Designing a nanobody against a nuclear transport factor 2 family protein

The target was a nuclear transport factor 2 family protein from Pseudomonadota, possibly a single domain of it.

Target sequence: MTSLPQAITEFFDASNRGDAAGMVAAFTPTAVLDDWGRHFEGREGIASWDRTDNTGVQAHIQAVSSKAEGDTVVVTVKVSGNGFNGTGHMHFQLRGDKIARLDIK

Starting nanobody: QVQLVETGGGLVQAGGSLRLSCATSGFISNIFLMGWYRQAPGKERELVASIYTSGIAYYADSVKGRFTISRDNAKNTISLEMNSLKPDDTAVYYCNIRRSPFSSKGNWGQGTQVTVSS

Modelled complex:
């Protein structure tokens, strides 16, 4: 697996330790997140998503592979914990050392 | 494996209303997220509304204020009440469930056609 950019590693690490503020801080202030068509804007929107879909539901997210597709880092994730079992794909776009866009699809 | 069957589609004049139902073969009280998507000819499938087990709902901007998603755990159904329908709402509507956050693979129904005439 290719080494992940630090912002993406921080996103997973903060999410897995239940650190909502740390997770949000991995994003730019104007970042957007789209989760299967649900749209969340800015750090406030991402914090809302975090409560309902991420740290707030106590899931564990394992990055199992990644690849670059143009300016996008695509990470395949396995979801476990709290009775969950699933596989997803997270498409990250960075700006500087922060995540500017995350599409979960 | 939960199976999904959509009903309630049909032809309606603009400004009219329809109520879609999605019957599930299993209990929905332990499903993470349930929702309605739609696909018009030549377009990608897009989210219309979703609802968590907690009852918190999300709506696409294009339907907010006009559509209401609800769930009935006792009947294992998810419903979409559609009011003030517009021709742009014409699409096949699909019910979907997701068993976990982030998951890219959920269960889909066969779809039900909604046609809104001007």
């Amino acid at each position: 697996m290719t080494s992940l950019p630090q912002a993406i590693t921080e996103f997973f690490d903060a999410s897995n330790r239940g650190d909502a503020a740390g997770m949000v801080a991995a994003f730019t202030p104007t970042a957007v997140l789209d989760d299967w068509g649900r749209h969340f804007e800015g750090r406030e929107g991402i914090a809302s998503w975090d409560r309902t879909d991420n740290t707030g539901v106590q899931a564990h997210i394992q990055a199992v592979s990644s690849k670059a597709e143009g300016d996008t880092v695509v990470v395949t994730v396995k979801v476990s914990g709290n009775g969950f079992n699933g596989t997803g794909h997270m498409h990250f776009q960075l700006r500087g050392d922060k995540i500017a866009r995350l599409d979960i699809k | 494996q939960v199976q999904l069957v959509e009903t309630g589609g049909g032809l309606v004049q603009a400004g009219g209303s329809l109520r879609l139902s999605c019957a599930t073969s299993g209990f929905i009280s332990n499903i993470f997220l349930m929702g309605w998507y739609r696909q018009a000819p030549g377009k990608e499938r897009e989210l219309v509304a979703s609802i968590y087990t907690s009852g918190i709902a999300y709506y696409a901007d294009s339907v907010k204020g006009r559509f209401t998603i609800s769930r009935d755990n006792a009947k294992n159904t998810i419903s979409l009440e559609m009011n003030s329908l517009k021709p742009d709402d014409t699409a096949v509507y699909y019910c979907n469930i997701r068993r976990s956050p982030f998951s890219s693979k959920g269960n889909w129904g066969q779809g039900t056609q909604v046609t809104v005439s001007s």

Numbering runs sequentially along each chain, not by an antibody scheme. The site combined a stretch of strand and loop from D35 to F40, helical residues including W49, T52 and D53, and another loop and strand from G83 to M90. Nonpolar side chains, including I61, V79 and I104, lay alongside the polar ones.

Every structure here, and every gain, loss or lack of change, was a computational estimate rather than a measurement. Each design edited the parent sequence, meaning the best nanobody up to that point.

The first design, S50H/F102N, was predicted to bind far worse. In the parent, S50 in CDR2 had grazed target R38, while F102 in CDR3 had nestled among target W49, D53, N54, I61, V79, M90 and I104. The variant could not be placed reliably. Losing the ring from that largely nonpolar pocket was a plausible cause, but the edits could not be separated.

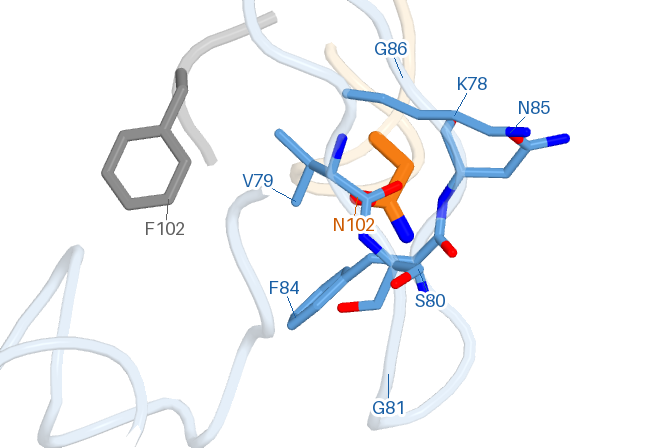
F102N overlaid on the parent pose near target V79, F84 and N85, with the old side chain gray, the new one orange and target residues blue. Only one of the repeated predictions is pictured each time, with dashes for its possible hydrogen bonds; the description keeps to bonds found in a majority of the models.

Y52F, in CDR2, was predicted to destabilize the complex severely. The tyrosine had lain against target T52 and D53 and hydrogen-bonded to both, as well as to R38. Phenylalanine lacks only the hydroxyl, yet no dependable binding mode emerged, suggesting that these polar bonds helped anchor the nanobody.

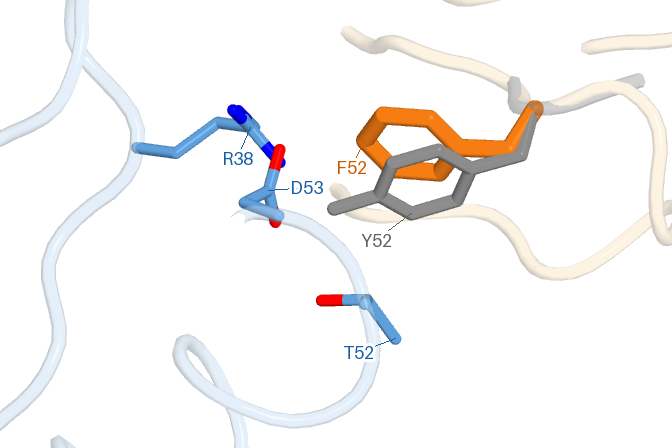
Y52F overlaid on the parent pose, with target R38, T52 and D53.

With S104K in CDR3, predicted affinity stayed about level. The backbone-to-backbone hydrogen bond with target T87 survived, while serine's additional bond to T87 and its contact with G88 disappeared. Elsewhere, binder S100 bonded to the target N85 backbone and binder K105 met target W36, perhaps compensating. The parent was retained.

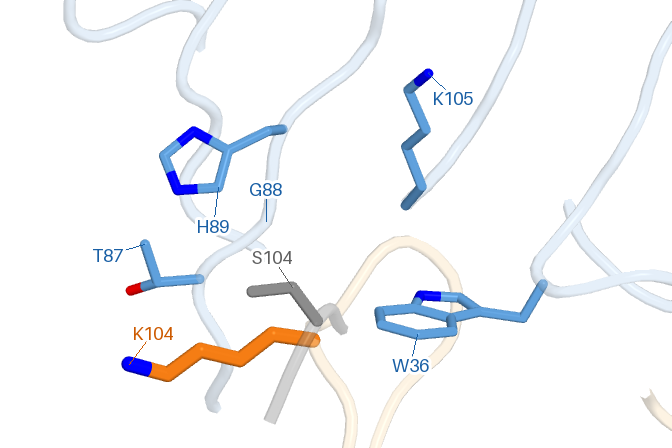
S104K beside target W36, T87, G88 and H89.

S50R made the modelled interaction much weaker. Serine had sat just within reach of target R38, and the variant had no trustworthy pose. A long, positive side chain probably crowded or repelled the target's arginine.

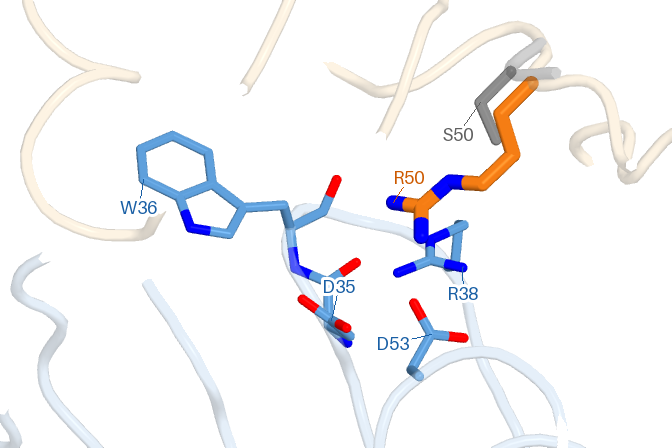
S50R overlaid on the parent pose, near target D35, W36, R38 and D53.

For L33F in CDR1, predicted affinity decreased sharply. Leucine had rested against target R38, whereas the phenylalanine variant's placement was uncertain. The larger, more rigid side chain may not have fitted that space.

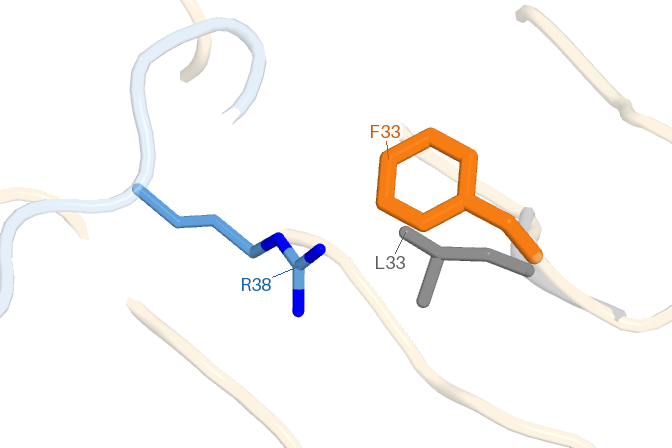
L33F overlaid on the parent pose, next to target R38.

K105D, in CDR3, was predicted to stabilize the complex and became the parent sequence. Lysine had only brushed target W36 and T87, and aspartate made no lasting contact. Binder S100 gained a hydrogen bond to the target N85 backbone, but that had also appeared with S104K without a net benefit. The contacts thus left the gain largely unexplained.

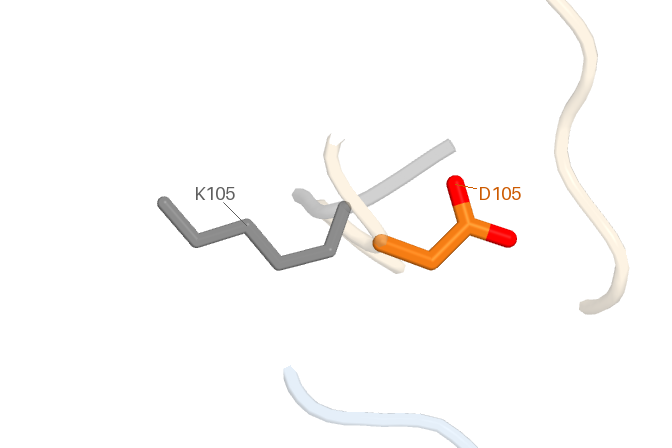
K105D, with no target residue close enough to be drawn.

F32W in CDR1 left the modelled interaction essentially unchanged. Phenylalanine had touched target D53, V57 and F84; tryptophan kept D53 and F84, while binder P101 picked up V57. Other small gains and losses seemed to cancel. The position apparently tolerated a larger aromatic ring, but the edit was not kept.

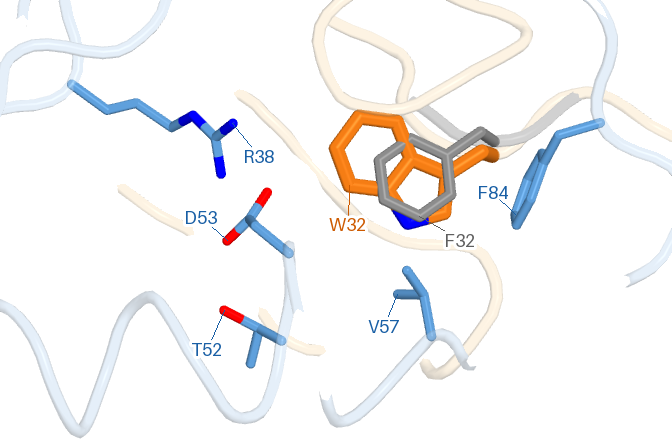
F32W among target T52, D53, V57 and F84.

The R98Y design was predicted to bind much worse. This CDR3 arginine had formed a salt bridge with target D35 and leaned on W36, despite the like charge of target R38 nearby. Tyrosine cannot supply that ion pair, which may explain why no convincing pose was found.

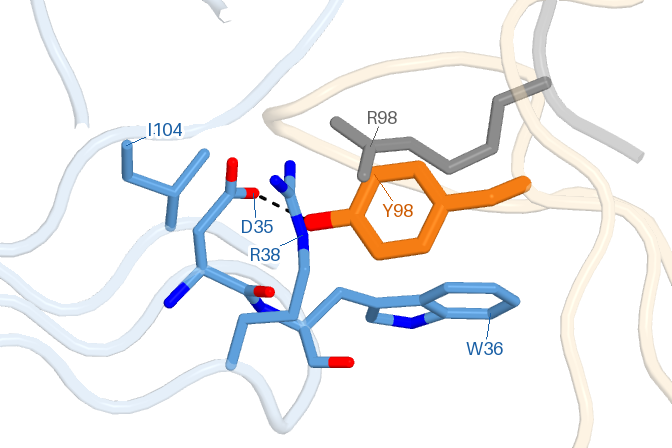
R98Y near target D35, W36 and R38.

S50N increased predicted affinity and was carried forward with K105D. Where serine had hardly reached target R38, asparagine both lay against it and hydrogen-bonded to it. A compact, neutral amide can accept a bond from arginine, and it seemed to suit this spot better than the bulky, positive S50R had.

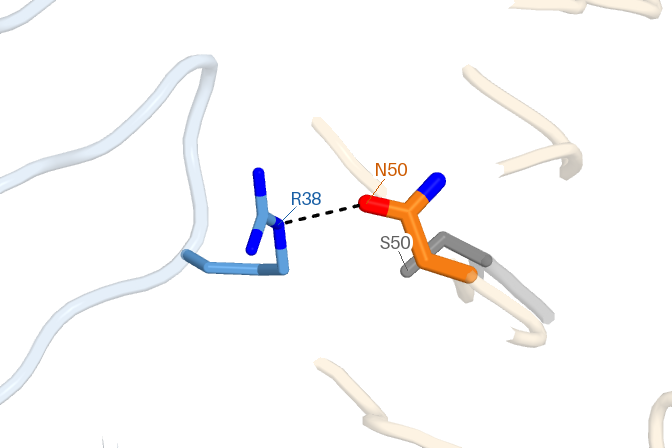
S50N beside target R38.

With F32Q, the modelled interaction became far weaker. The contacts of phenylalanine with target D53, V57 and F84 gave way to an unreliable placement. Since tryptophan had been tolerated, this patch probably needed a broad, nonpolar face that glutamine lacks.

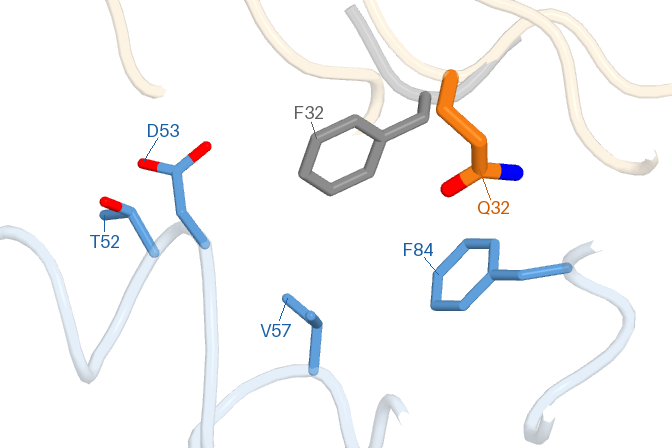
F32Q overlaid on the parent pose, with target T52, D53, V57 and F84.

Y58R in CDR2 was predicted to destabilize the complex greatly. Tyrosine had covered target R38 and F40 and hydrogen-bonded to the H39 backbone. The variant gave no credible pose, perhaps because it both lost the ring and brought positive charge near R38.

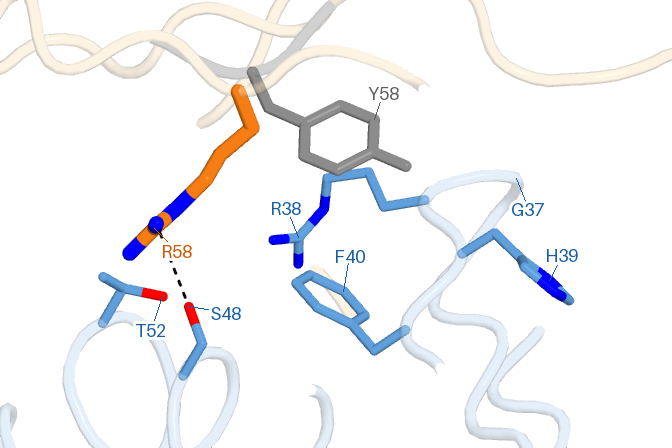
Y58R near target R38, H39 and F40.

Predicted affinity fell steeply with Y52G. Glycine retained none of tyrosine's contacts with target R38, T52 and D53, and binder N50 also lost its bond to R38. New contacts with target G83, V57 and G86 evidently did not compensate. Together with Y52F, this pointed to a need for the whole tyrosine, hydroxyl included.

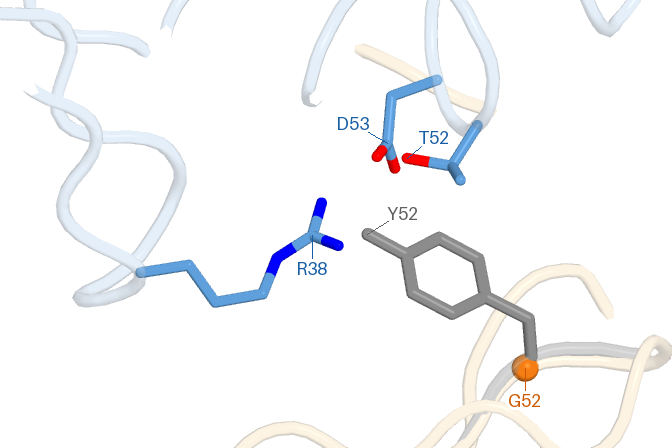
Y52G with target R38, T52 and D53.

The double edit R98I/F102M was predicted to bind far worse. In this parent, R98 had contacted target W36, though the D35 salt bridge was not evident, and F102 had still filled its pocket. The variant could not be positioned with confidence. Losing either the long, charged side chain or the flat ring could have been responsible.

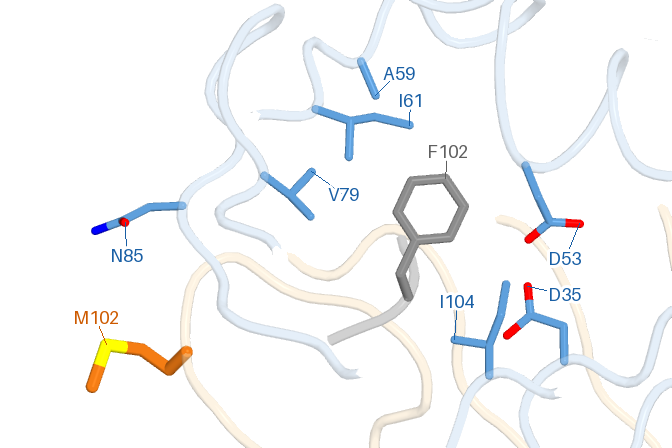
F102M overlaid on the parent pose, near target D53, I61, V79 and I104.

F102T caused a large decrease in predicted affinity. Phenylalanine had spanned the pocket lined by target W49, I61, V79, M90 and I104, and with threonine the binding mode was unresolved. This single edit implicated position 102 directly; a short, branched side chain probably left too much of the pocket empty.

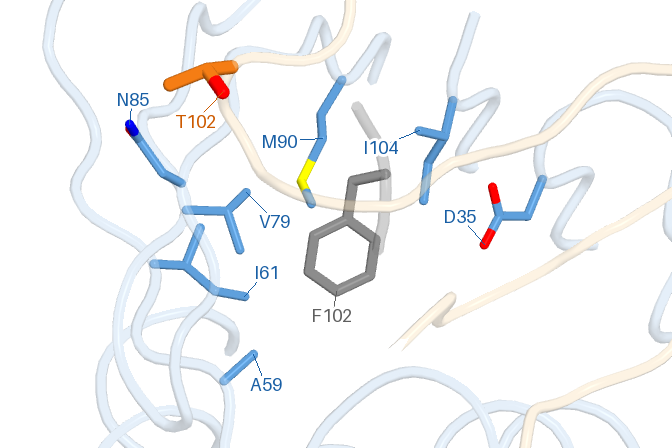
F102T overlaid on the parent pose, near target I61, V79, M90 and I104.

Y58V weakened the modelled interaction considerably, and no dependable pose remained. Valine is probably too short to cover target R38 and F40, and it has no hydroxyl to offer the H39 backbone. Its failure without any added charge suggested that the loss of tyrosine also mattered in Y58R.

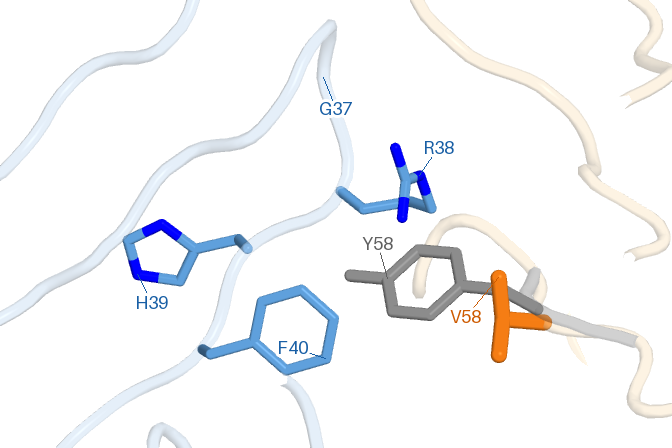
Y58V overlaid on the parent pose, with target R38, H39 and F40.

S100D in CDR3 was predicted to be strongly destabilizing. Serine had touched target F84 and hydrogen-bonded to the N85 backbone, while the variant's position was uncertain. Aspartate is larger, normally cannot donate a side-chain hydrogen bond, and is costly to bury, any of which could have counted here.

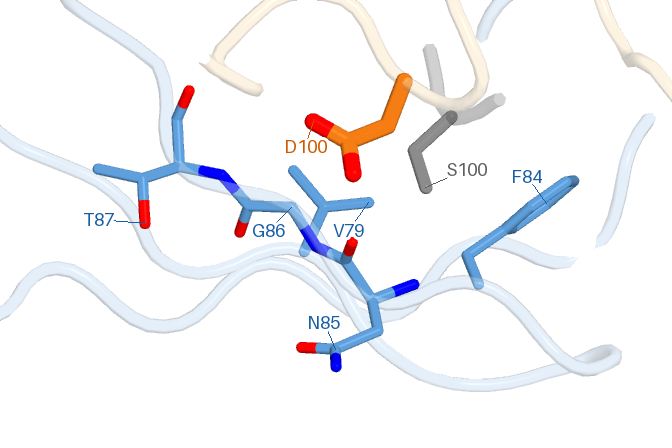
S100D overlaid on the parent pose, near target F84, N85 and G86.

With F102P, the nanobody was predicted to bind much worse. The extensive pocket contacts of phenylalanine were replaced by no reliable arrangement. Proline, though nonpolar, has little reach, and following binder P101 it may also have distorted the loop.

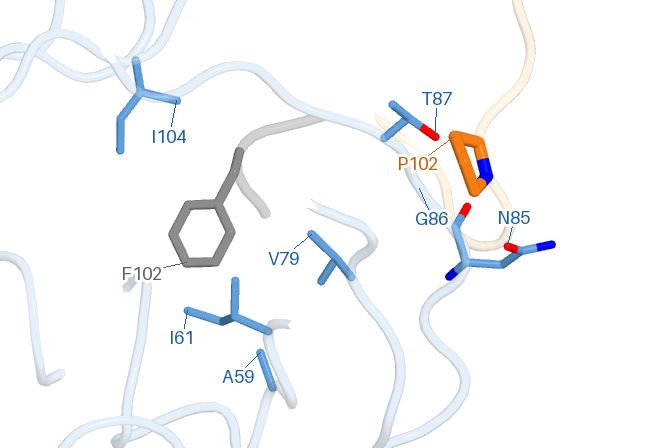
F102P overlaid on the parent pose, near target I61, V79 and I104.

F102H/G106A strengthened the modelled interaction, and both edits entered the parent sequence. Histidine kept phenylalanine's contacts with target W49, N54, I61, V79 and M90, lost I104, and added hydrogen bonds to N54 and the D53 backbone. Its flat, polar ring plausibly suited a greasy pocket with a polar edge. Also in CDR3, alanine reached target W36, where glycine had made no consistent contact. Neighboring contacts shifted too, and neither edit was tested alone, so the credit could not be divided.

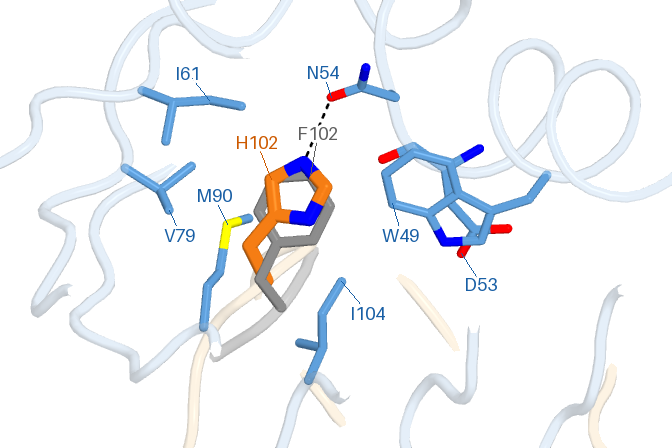
F102H among target W49, D53, N54, I61, V79 and M90.

S103G in CDR3 decreased predicted affinity, though less drastically than the other losses. Serine had bonded through its backbone to target W36, touched G86 and hydrogen-bonded to the T87 backbone. Glycine only skimmed W36, T87 and G88, and binder P101 lost contact with target V57. Removing the side chain probably cost a foothold and loosened the loop, and the edit was dropped.

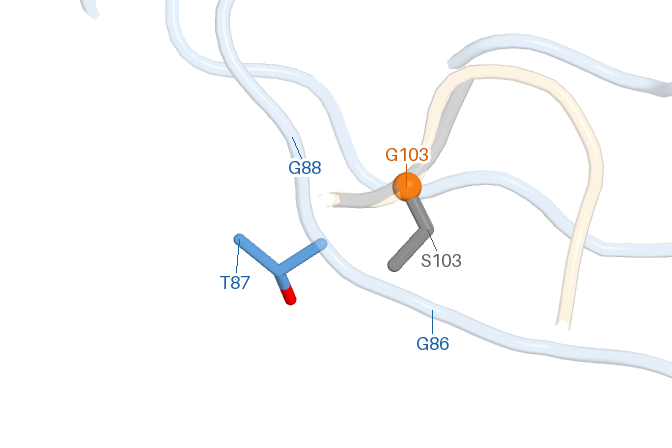
S103G beside target G86, T87 and G88.

The best design overall carried S50N/F102H/K105D/G106A. It was predicted to bind far better than the starting nanobody, with a confidently modelled interface.

Final nanobody: QVQLVETGGGLVQAGGSLRLSCATSGFISNIFLMGWYRQAPGKERELVANIYTSGIAYYADSVKGRFTISRDNAKNTISLEMNSLKPDDTAVYYCNIRRSPHSSDANWGQGTQVTVSS

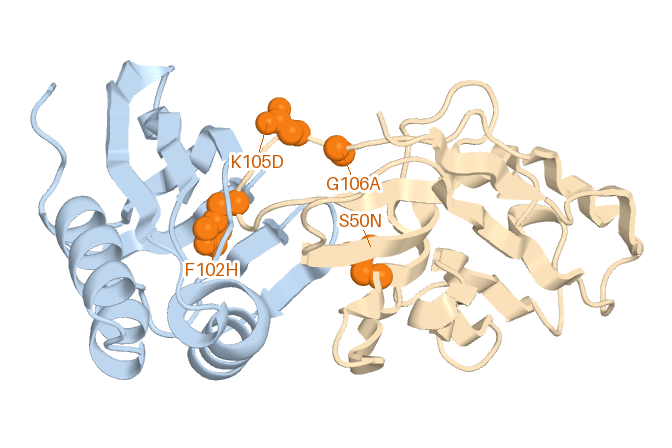
The whole final complex, with the target pale blue, the binder pale orange and side chains that differ from the start as orange spheres.

For this target, the predictions favored a flat ring at binder position 102, filling the pocket around target W49, I61, V79 and M90. Phenylalanine served, as did histidine alongside A106, whereas threonine and proline fared badly. Around target R38, they favored tyrosines at binder positions 52 and 58, leucine at 33 and a small, neutral hydrogen-bond acceptor, asparagine, at 50. They also favored an aromatic residue at binder position 32 near target D53, arginine at 98 facing target D35 and W36, and serines at 100 and 103 along the target's F84 to T87 stretch. Binder position 104 tolerated lysine, and 105 did better with aspartate for reasons that remained unclear.

The changes the predictions disfavored were added bulk or positive charge beside target R38, a negative charge at binder position 100, loss of the hydroxyl at 52, and removal of the rings at 32, 52, 58 or 102.